Biochemist: A methionine on one of the target's helices has nanobody side chains gathered all around it. Which proteins are these?

Structural biologist: The target is a VRR-NUC domain-containing protein, or possibly one domain of it. All structures and effects on binding here are computed, not measured.

Target: MTPEKKVKQKVKKILKELSCYYCTPATGGYGFSGVPDFIVSYRGKFIGIECKANGNKPTALQEKNLNDIKNSLGQSLVVDETNVDMLECLILSSESNI

Starting nanobody: QVQLVESGGGLVQAGDSLRLSCAASGLTVSKFGVGWFRQAPGREREFVASISKDGNKAYGTDSVKGRFAISRDNAKNTMYLQMNSLKPEDTAVYYCAAVNLSKNGRLRAYWGQGTQVTVSS

A model of the two together, with the target as the first chain:
Amino acid sequence: MTPEKKVKQKVKKILKELSCYYCTPATGGYGFSGVPDFIVSYRGKFIGIECKANGNKPTALQEKNLNDIKNSLGQSLVVDETNVDMLECLILSSESNI
Amino acid sequence: QVQLVESGGGLVQAGDSLRLSCAASGLTVSKFGVGWFRQAPGREREFVASISKDGNKAYGTDSVKGRFAISRDNAKNTMYLQMNSLKPEDTAVYYCAAVNLSKNGRLRAYWGQGTQVTVSS
Repeated sequence: MTPEKKVKQKVKKILKELSCYYCTPATGGYGFSGVPDFIVSYRGKFIGIECKANGNKPTALQEKNLNDIKNSLGQSLVVDETNVDMLECLILSSESNI
Repeated sequence: QVQLVESGGGLVQAGDSLRLSCAASGLTVSKFGVGWFRQAPGREREFVASISKDGNKAYGTDSVKGRFAISRDNAKNTMYLQMNSLKPEDTAVYYCAAVNLSKNGRLRAYWGQGTQVTVSS
């Protein structure tokens, strides 16, 4: 199992514990490139999560997508093995839109 | 400089209760995502509980639901973990943590040094 896959599995576990909606956009040649690994709705907040490992950074295209989410008043997160444990605390700290 | 200091750990028997405290300085706990984590020997650090910034919603991992309760006192800038009905499998170093987002969307995390909780059978 690759280190990035381990990060993704930790994120998936956290999201299941949060009782949120999420999906993992698939790239079958029809969608946008560089979309976040997870698209999440939690208490009315739109959240995009990009997973990385081994010091890797988002690509320019991934960064553009994360910025577009942020500029659209969503939340953009980049998580890796050094900070994924804090993700649950961060998401739970978000205020409800409702 | 941010500092988180845990206290209240110790050696107890199964079924006992403990209350952990996490005193913060250099940050305001009501403005951060805050929570508790634990790490048992030979295991990865795991999430235990957290509370929302507005204090209206608390979460705990399944293994501690109904036994552990997180709270905070904004006037003392301190958060707490009330641990009831302790089991030997709760033995771990307990860490408090605070998190926010930087302007660039990166997670900034602050950790305490940890407090040992040991539950004997």

Numbering is sequential along each chain. That methionine is the target's Met86, covered by the binder's Phe37, Val99, Ala109 and Trp111. Each step makes one or more swaps in the running best.

Biochemist: If we make K57P in CDR2, do we lose predicted affinity?

Structural biologist: Yes, it falls. The binder's Lys57 sits near the target's like-charged Arg43, but with proline there is no reliable pose at all. Proline may constrain the backbone unsuitably.

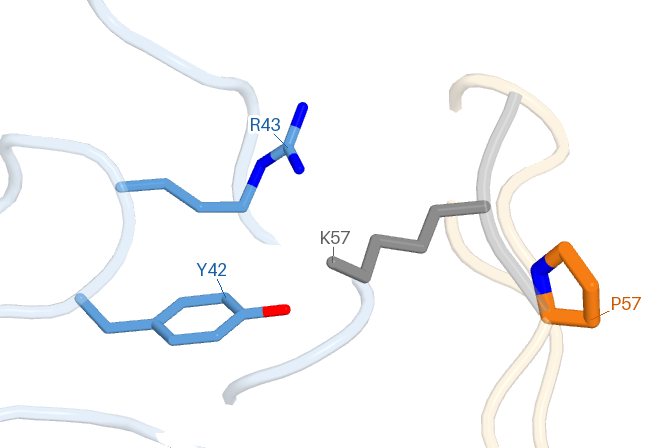
K57P on the earlier pose near the target's Tyr42 and Arg43, with the old side chain gray, the new one orange and target residues blue. Throughout, dashed lines are the polar contacts of just the one model drawn; the text follows the consensus of the predictions, so the two can differ.

Biochemist: Predict the outcome of G35Y, in CDR1, on complex formation.

Structural biologist: It is predicted to be disfavoured. Gly35 only grazes the target's Cys89, and the tyrosine variant finds no convincing placement. There is probably no room for a ring.

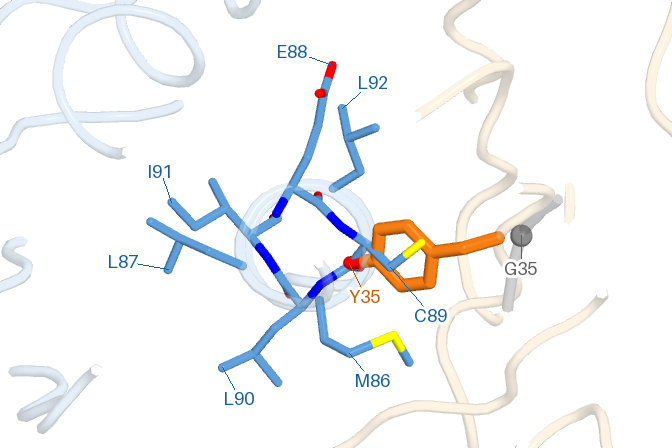
G35Y on the earlier pose, with the target's Met86, Cys89 and Leu90.

Biochemist: How would you classify G33R, also in CDR1?

Structural biologist: As affinity-reducing, by prediction. Gly33 lightly touches the target's Cys89 and Ser93. Arginine leaves the pose uncertain, perhaps because a long, charged side chain suits this uncharged patch poorly.

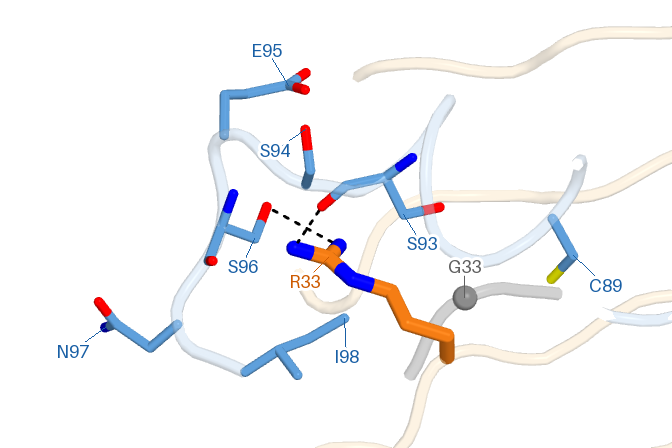
G33R with the target's Cys89, Ser93 and Glu95.

Biochemist: How would K53Q change engagement with the target?

Structural biologist: Modelled engagement is about the same. Lys53 in CDR2 rests against the target's Ser93. Glutamine instead makes a backbone-to-backbone hydrogen bond with it, and the binder's Ile51 backbone bonds to it too, without net benefit. Lysine stays.

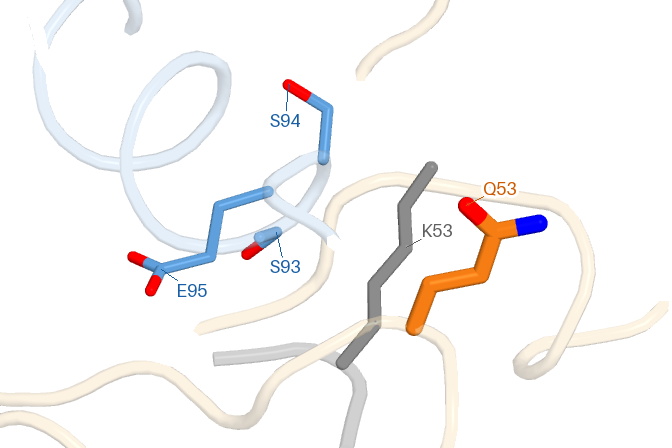
K53Q beside the target's Ser93, Ser94 and Glu95.

Biochemist: Does K103Y in CDR3 cost predicted affinity?

Structural biologist: No, it is kept. Either residue hydrogen-bonds to the target's Lys70 through its backbone, so the side chain seems to matter little. The swap is not adopted.

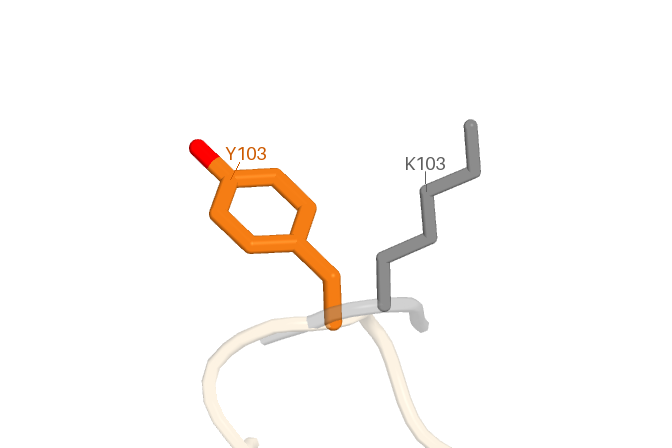
K103Y, with no target residue close enough to draw.

Biochemist: What does V34M in CDR1 do to complex formation?

Structural biologist: It is predicted to leave it essentially unaffected. Valine and methionine both just brush the target's Cys89. A salt bridge from the binder's Glu44 to the target's Lys10 disappears at little apparent cost. The starting design remains the running best.

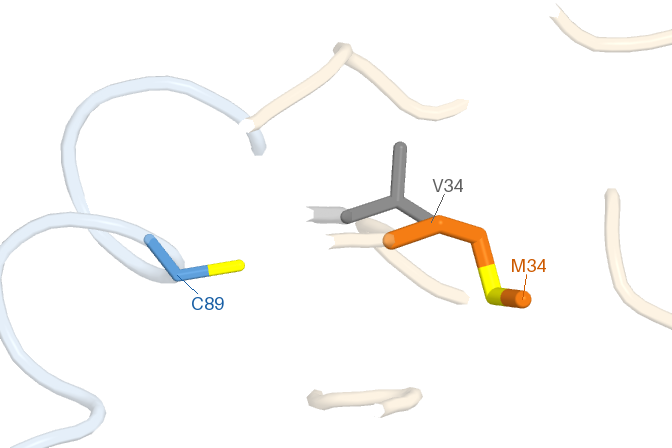
V34M near the target's Cys89.

Biochemist: Is S52K in CDR2 enhancing, reducing or neutral?

Structural biologist: It is predicted to reduce affinity. Ser52 lies at the fringe of the target's Leu92 and Ser93, and lysine yields no trustworthy complex. Crowding or repulsion from the target's Arg43 could be responsible.

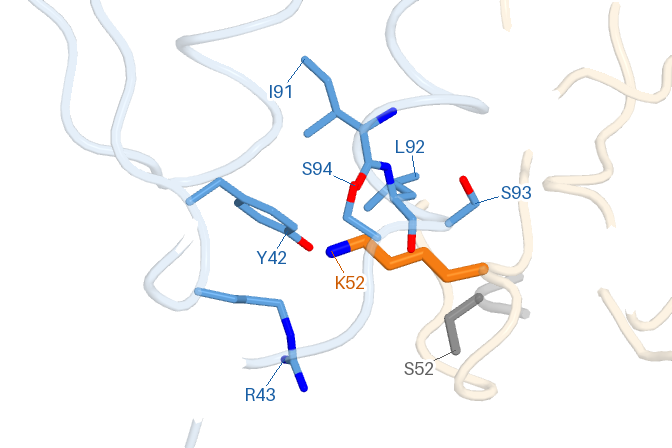
S52K on the earlier pose, with the target's Arg43, Leu92 and Ser93.

Biochemist: How does L107I in CDR3 affect engagement?

Structural biologist: It strengthens predicted engagement and becomes the running best. Leu107 lies against the target's Asn83 and Leu90. Isoleucine keeps both, reaches Leu87 and adds a backbone hydrogen bond to Asn83. The binder's Arg106 also settles on the target's Val78, although its Val99 leaves Cys89. Branching nearer the backbone may seat this loop better.

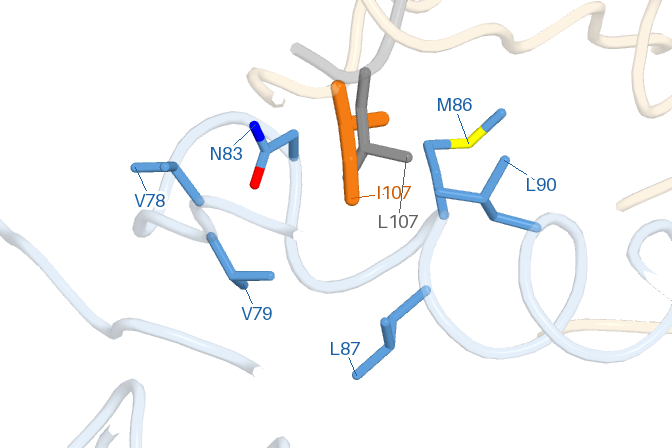
L107I among the target's Asn83, Met86, Leu87 and Leu90.

Biochemist: If we make Y59R in CDR2, does predicted affinity drop?

Structural biologist: No, it holds about level. Tyr59 touches the target's Leu92 and hydrogen-bonds to Glu95. Arginine keeps Leu92 and forms salt bridges with Glu17 and Glu88, but the binder's Phe47 loses Leu92 and its Ala109-adjacent core loses the Ala97 contact with Met86. The gains and losses may cancel, and tyrosine stays.

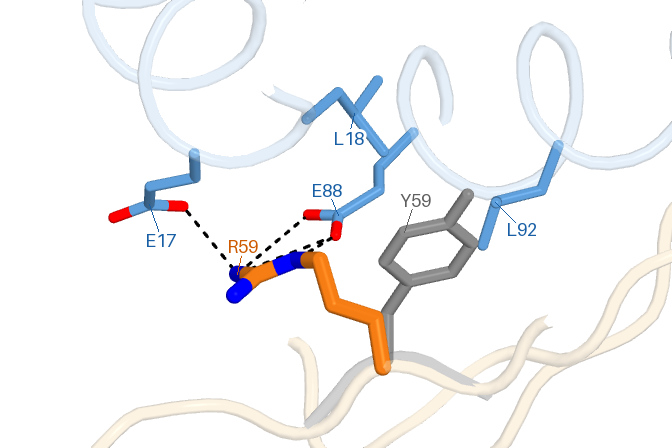
Y59R with the target's Glu17, Glu88 and Leu92, the old binder laid onto the new pose.

Biochemist: What is the forecast for G33L/G105N?

Structural biologist: Complex formation is predicted to be favoured, and both swaps carry forward. Where glycine hardly reaches, Leu33 nestles against the target's Cys89, Leu90 and Ser93. In CDR3, Asn105 retains glycine's backbone hydrogen bond with the target's Val78, while adding a hydrogen bond to Lys70 and contact with Ser76. A hydrophobic side chain meets the helix and an amide meets a polar patch, but I cannot divide the credit.

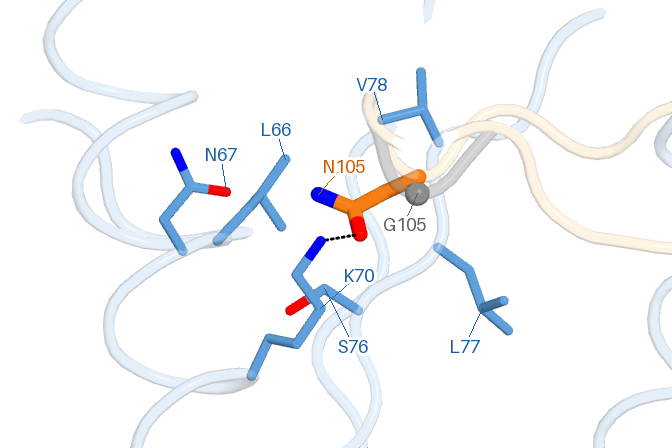
G105N beside the target's Lys70, Ser76 and Val78.

Biochemist: Which class does I107M fall into?

Structural biologist: Affinity-reducing, as modelled. In the running best, Ile107 touches the target's Val79, Asn83, Met86 and Leu90. Methionine trades Met86 for Leu87. The binder's Ser50 and Asn105 lose hydrogen bonds to Ser93 and Lys70, and its Arg106 switches salt bridges from Asp80 to Glu63. A flexible, unbranched chain may brace the loop less well.

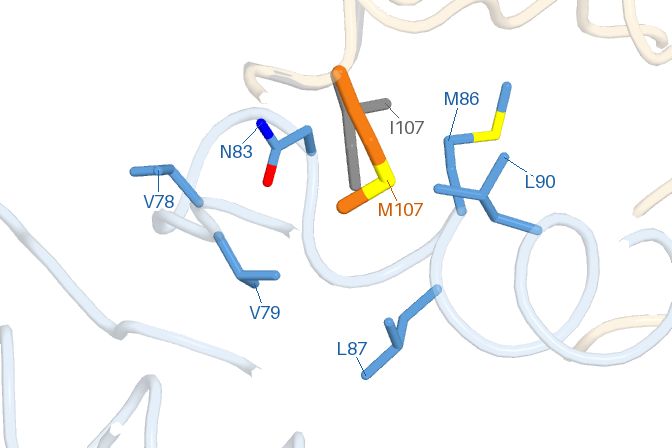
I107M among the target's Val79, Met86, Leu87 and Leu90.

Biochemist: Would A109V in CDR3 alter engagement?

Structural biologist: Predicted engagement is roughly unchanged. Both side chains lean on the target's Met86. Polar contacts reshuffle, with the binder's Asn105 moving from Lys70 to Asn67 and its Lys57 pairing with Glu95. The extra bulk seems merely tolerated, so alanine remains.

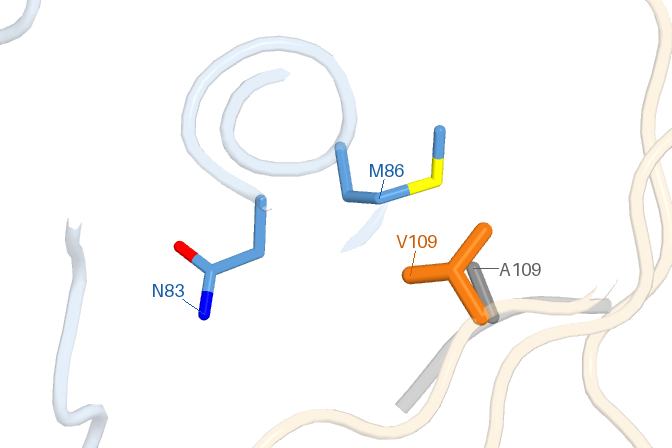
A109V next to the target's Asn83 and Met86.

Biochemist: With L33F/K57F, do we lose predicted affinity?

Structural biologist: Yes, it declines. Phe33 keeps the target's Leu90 and Ser93 but lacks leucine's contact with Cys89. Phe57 gives up lysine's contact with Glu95 and scarcely reaches Arg43. Either ring could be the cause.

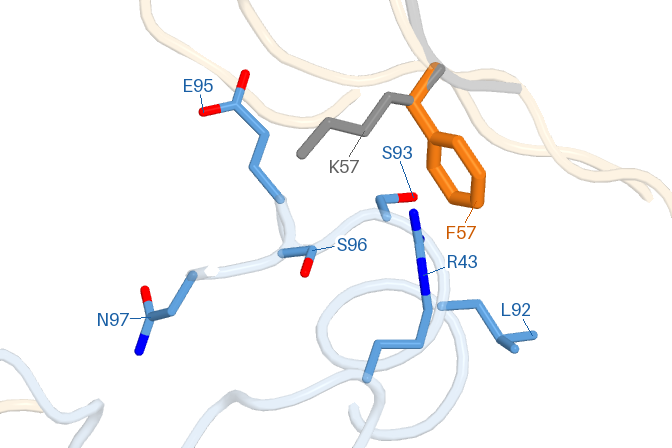
K57F near the target's Arg43 and Glu95.

Biochemist: Predict what I107V does to complex formation.

Structural biologist: It is expected to be disfavoured. Valine preserves the backbone bond to the target's Asn83 and the packing with Met86 and Leu90, but no longer reaches Val79. Taken with leucine and methionine, this suggests that the position needs both isoleucine's early branch and its length.

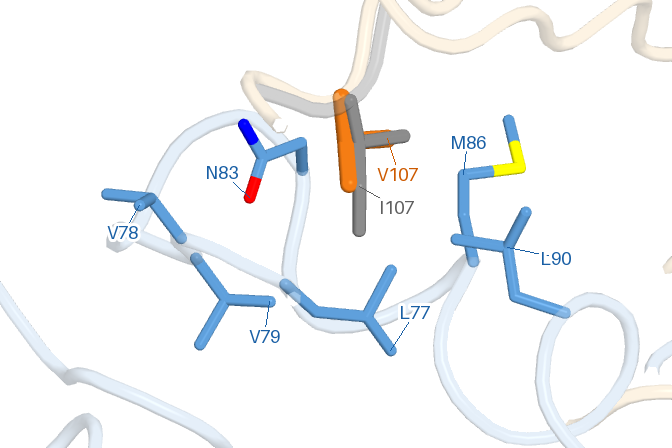
I107V with the target's Val79, Asn83, Met86 and Leu90.

Biochemist: How do you classify L33E/N105S?

Structural biologist: As affinity-reducing in the prediction, and the binder adopts a different pose. Glu33 leaves leucine's place on the target's Cys89, Leu90 and Ser93 and lands beside the like-charged Asp85. Ser105 has no lasting contact, where asparagine holds Lys70, Ser76 and Val78. A charge on the hydrophobic face is a plausible cause, but neither swap is isolated.

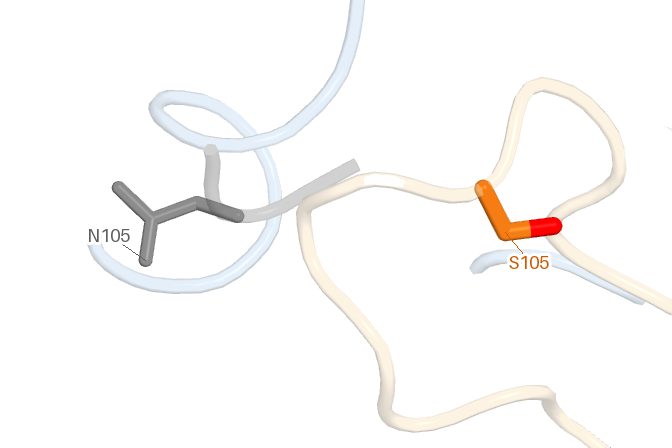
N105S, the old binder laid onto the new pose, with no target residue close enough to draw.

Biochemist: How would N105D change engagement?

Structural biologist: It weakens modelled engagement. Aspartate forms a salt bridge with the target's Lys70 and still touches Ser76, but asparagine's backbone hydrogen bond with Val78 is gone. I infer that pairing with the target's strand is worth more than the charge pair.

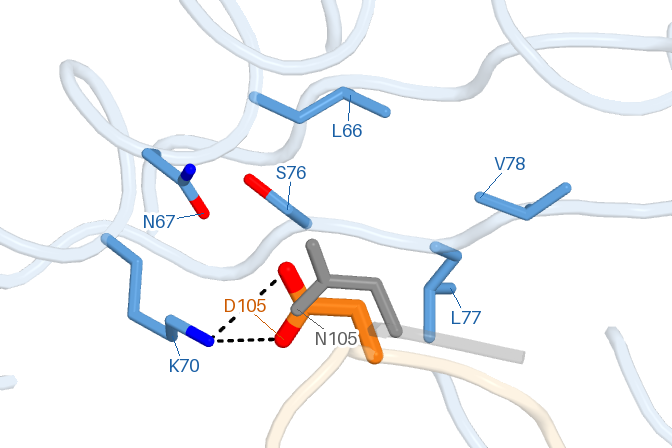
N105D with the target's Lys70, Ser76 and Val78.

Biochemist: Is predicted affinity lost with L33Y/Y59W?

Structural biologist: Yes, it goes down. Tyr33 keeps the target's Leu90 and Ser93 and gains Ser94 but, like phenylalanine, misses Cys89. Trp59 adds Ser93 to tyrosine's contact with Leu92. Leucine may fit the helix better than a ring, although both aromatics at 33 come with a second swap.

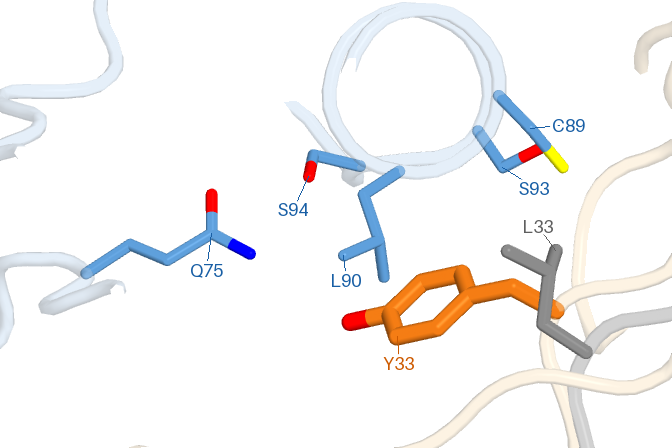
L33Y with the target's Cys89, Leu90, Ser93 and Ser94.

Biochemist: What does A58E in CDR2 mean for complex formation?

Structural biologist: It is predicted to be strongly favoured, and the swap is kept. Ala58 has no stable contact, whereas glutamate forms a salt bridge with the target's Arg43 and lies against Leu92. The binder's Lys53 now meets Asn97 and Ile98, and its Asn56 hydrogen-bonds to Ser96. The binder's Tyr59 lets go of Leu92, and its Ser50 and Asn105 lose their bonds to Ser93 and Lys70. The new charge pair probably anchors CDR2 against the end of the target's chain.

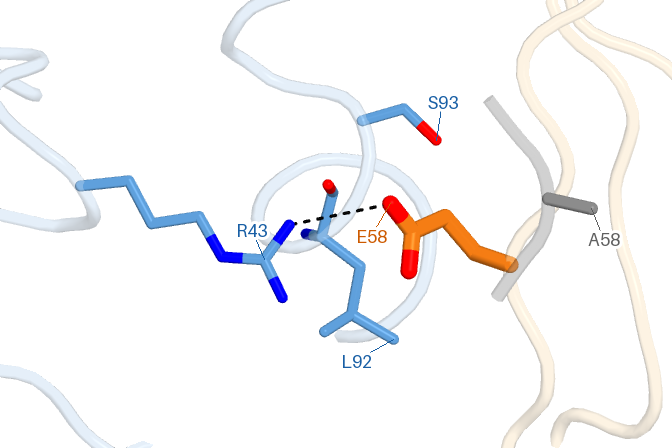
A58E with the target's Arg43, Leu92 and Ser93.

Biochemist: Which design is best overall?

Structural biologist: The one carrying G33L/A58E/G105N/L107I. Its modelled interface is confident, and it is predicted to bind far better than the start.

Final nanobody: QVQLVESGGGLVQAGDSLRLSCAASGLTVSKFLVGWFRQAPGREREFVASISKDGNKEYGTDSVKGRFAISRDNAKNTMYLQMNSLKPEDTAVYYCAAVNLSKNNRIRAYWGQGTQVTVSS

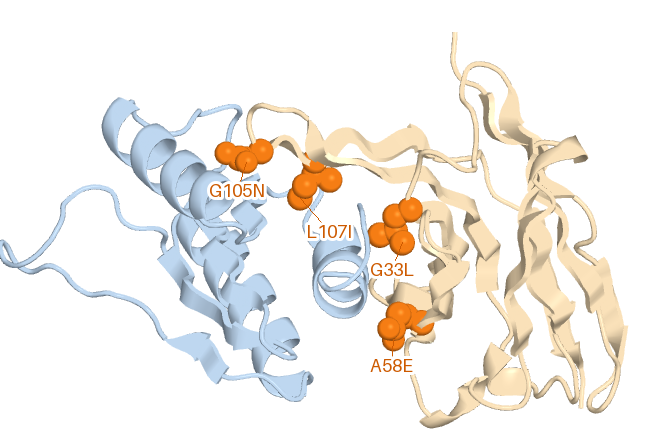
The final complex, with the target pale blue, the binder pale orange and the side chains that differ from the start as orange spheres.

Biochemist: So what does this target want from a binder?

Structural biologist: The predictions favor hydrophobic cover over the target's Met86, Cys89, Leu90 and Leu92, supplied by the binder's Leu33, Phe37, Phe47, Val99, Ile107, Ala109 and Trp111. Shape matters, with isoleucine preferred at 107 over leucine, methionine and valine.

Around that core, they favor glutamate at binder position 58 facing the target's Arg43, and a residue at 105, such as asparagine, that preserves the backbone bond to the target's Val78. The binder's Arg45 and Arg106 supply salt bridges to the target's Asp85 and Glu63.

They argue against tyrosine at 35, lysine at 52, proline at 57, aspartate at 105 and arginine at 33, and less certainly against glutamate or rings at 33. A new salt bridge is not enough by itself: the predictions favor one that leaves the hydrophobic core and the backbone pairing in place.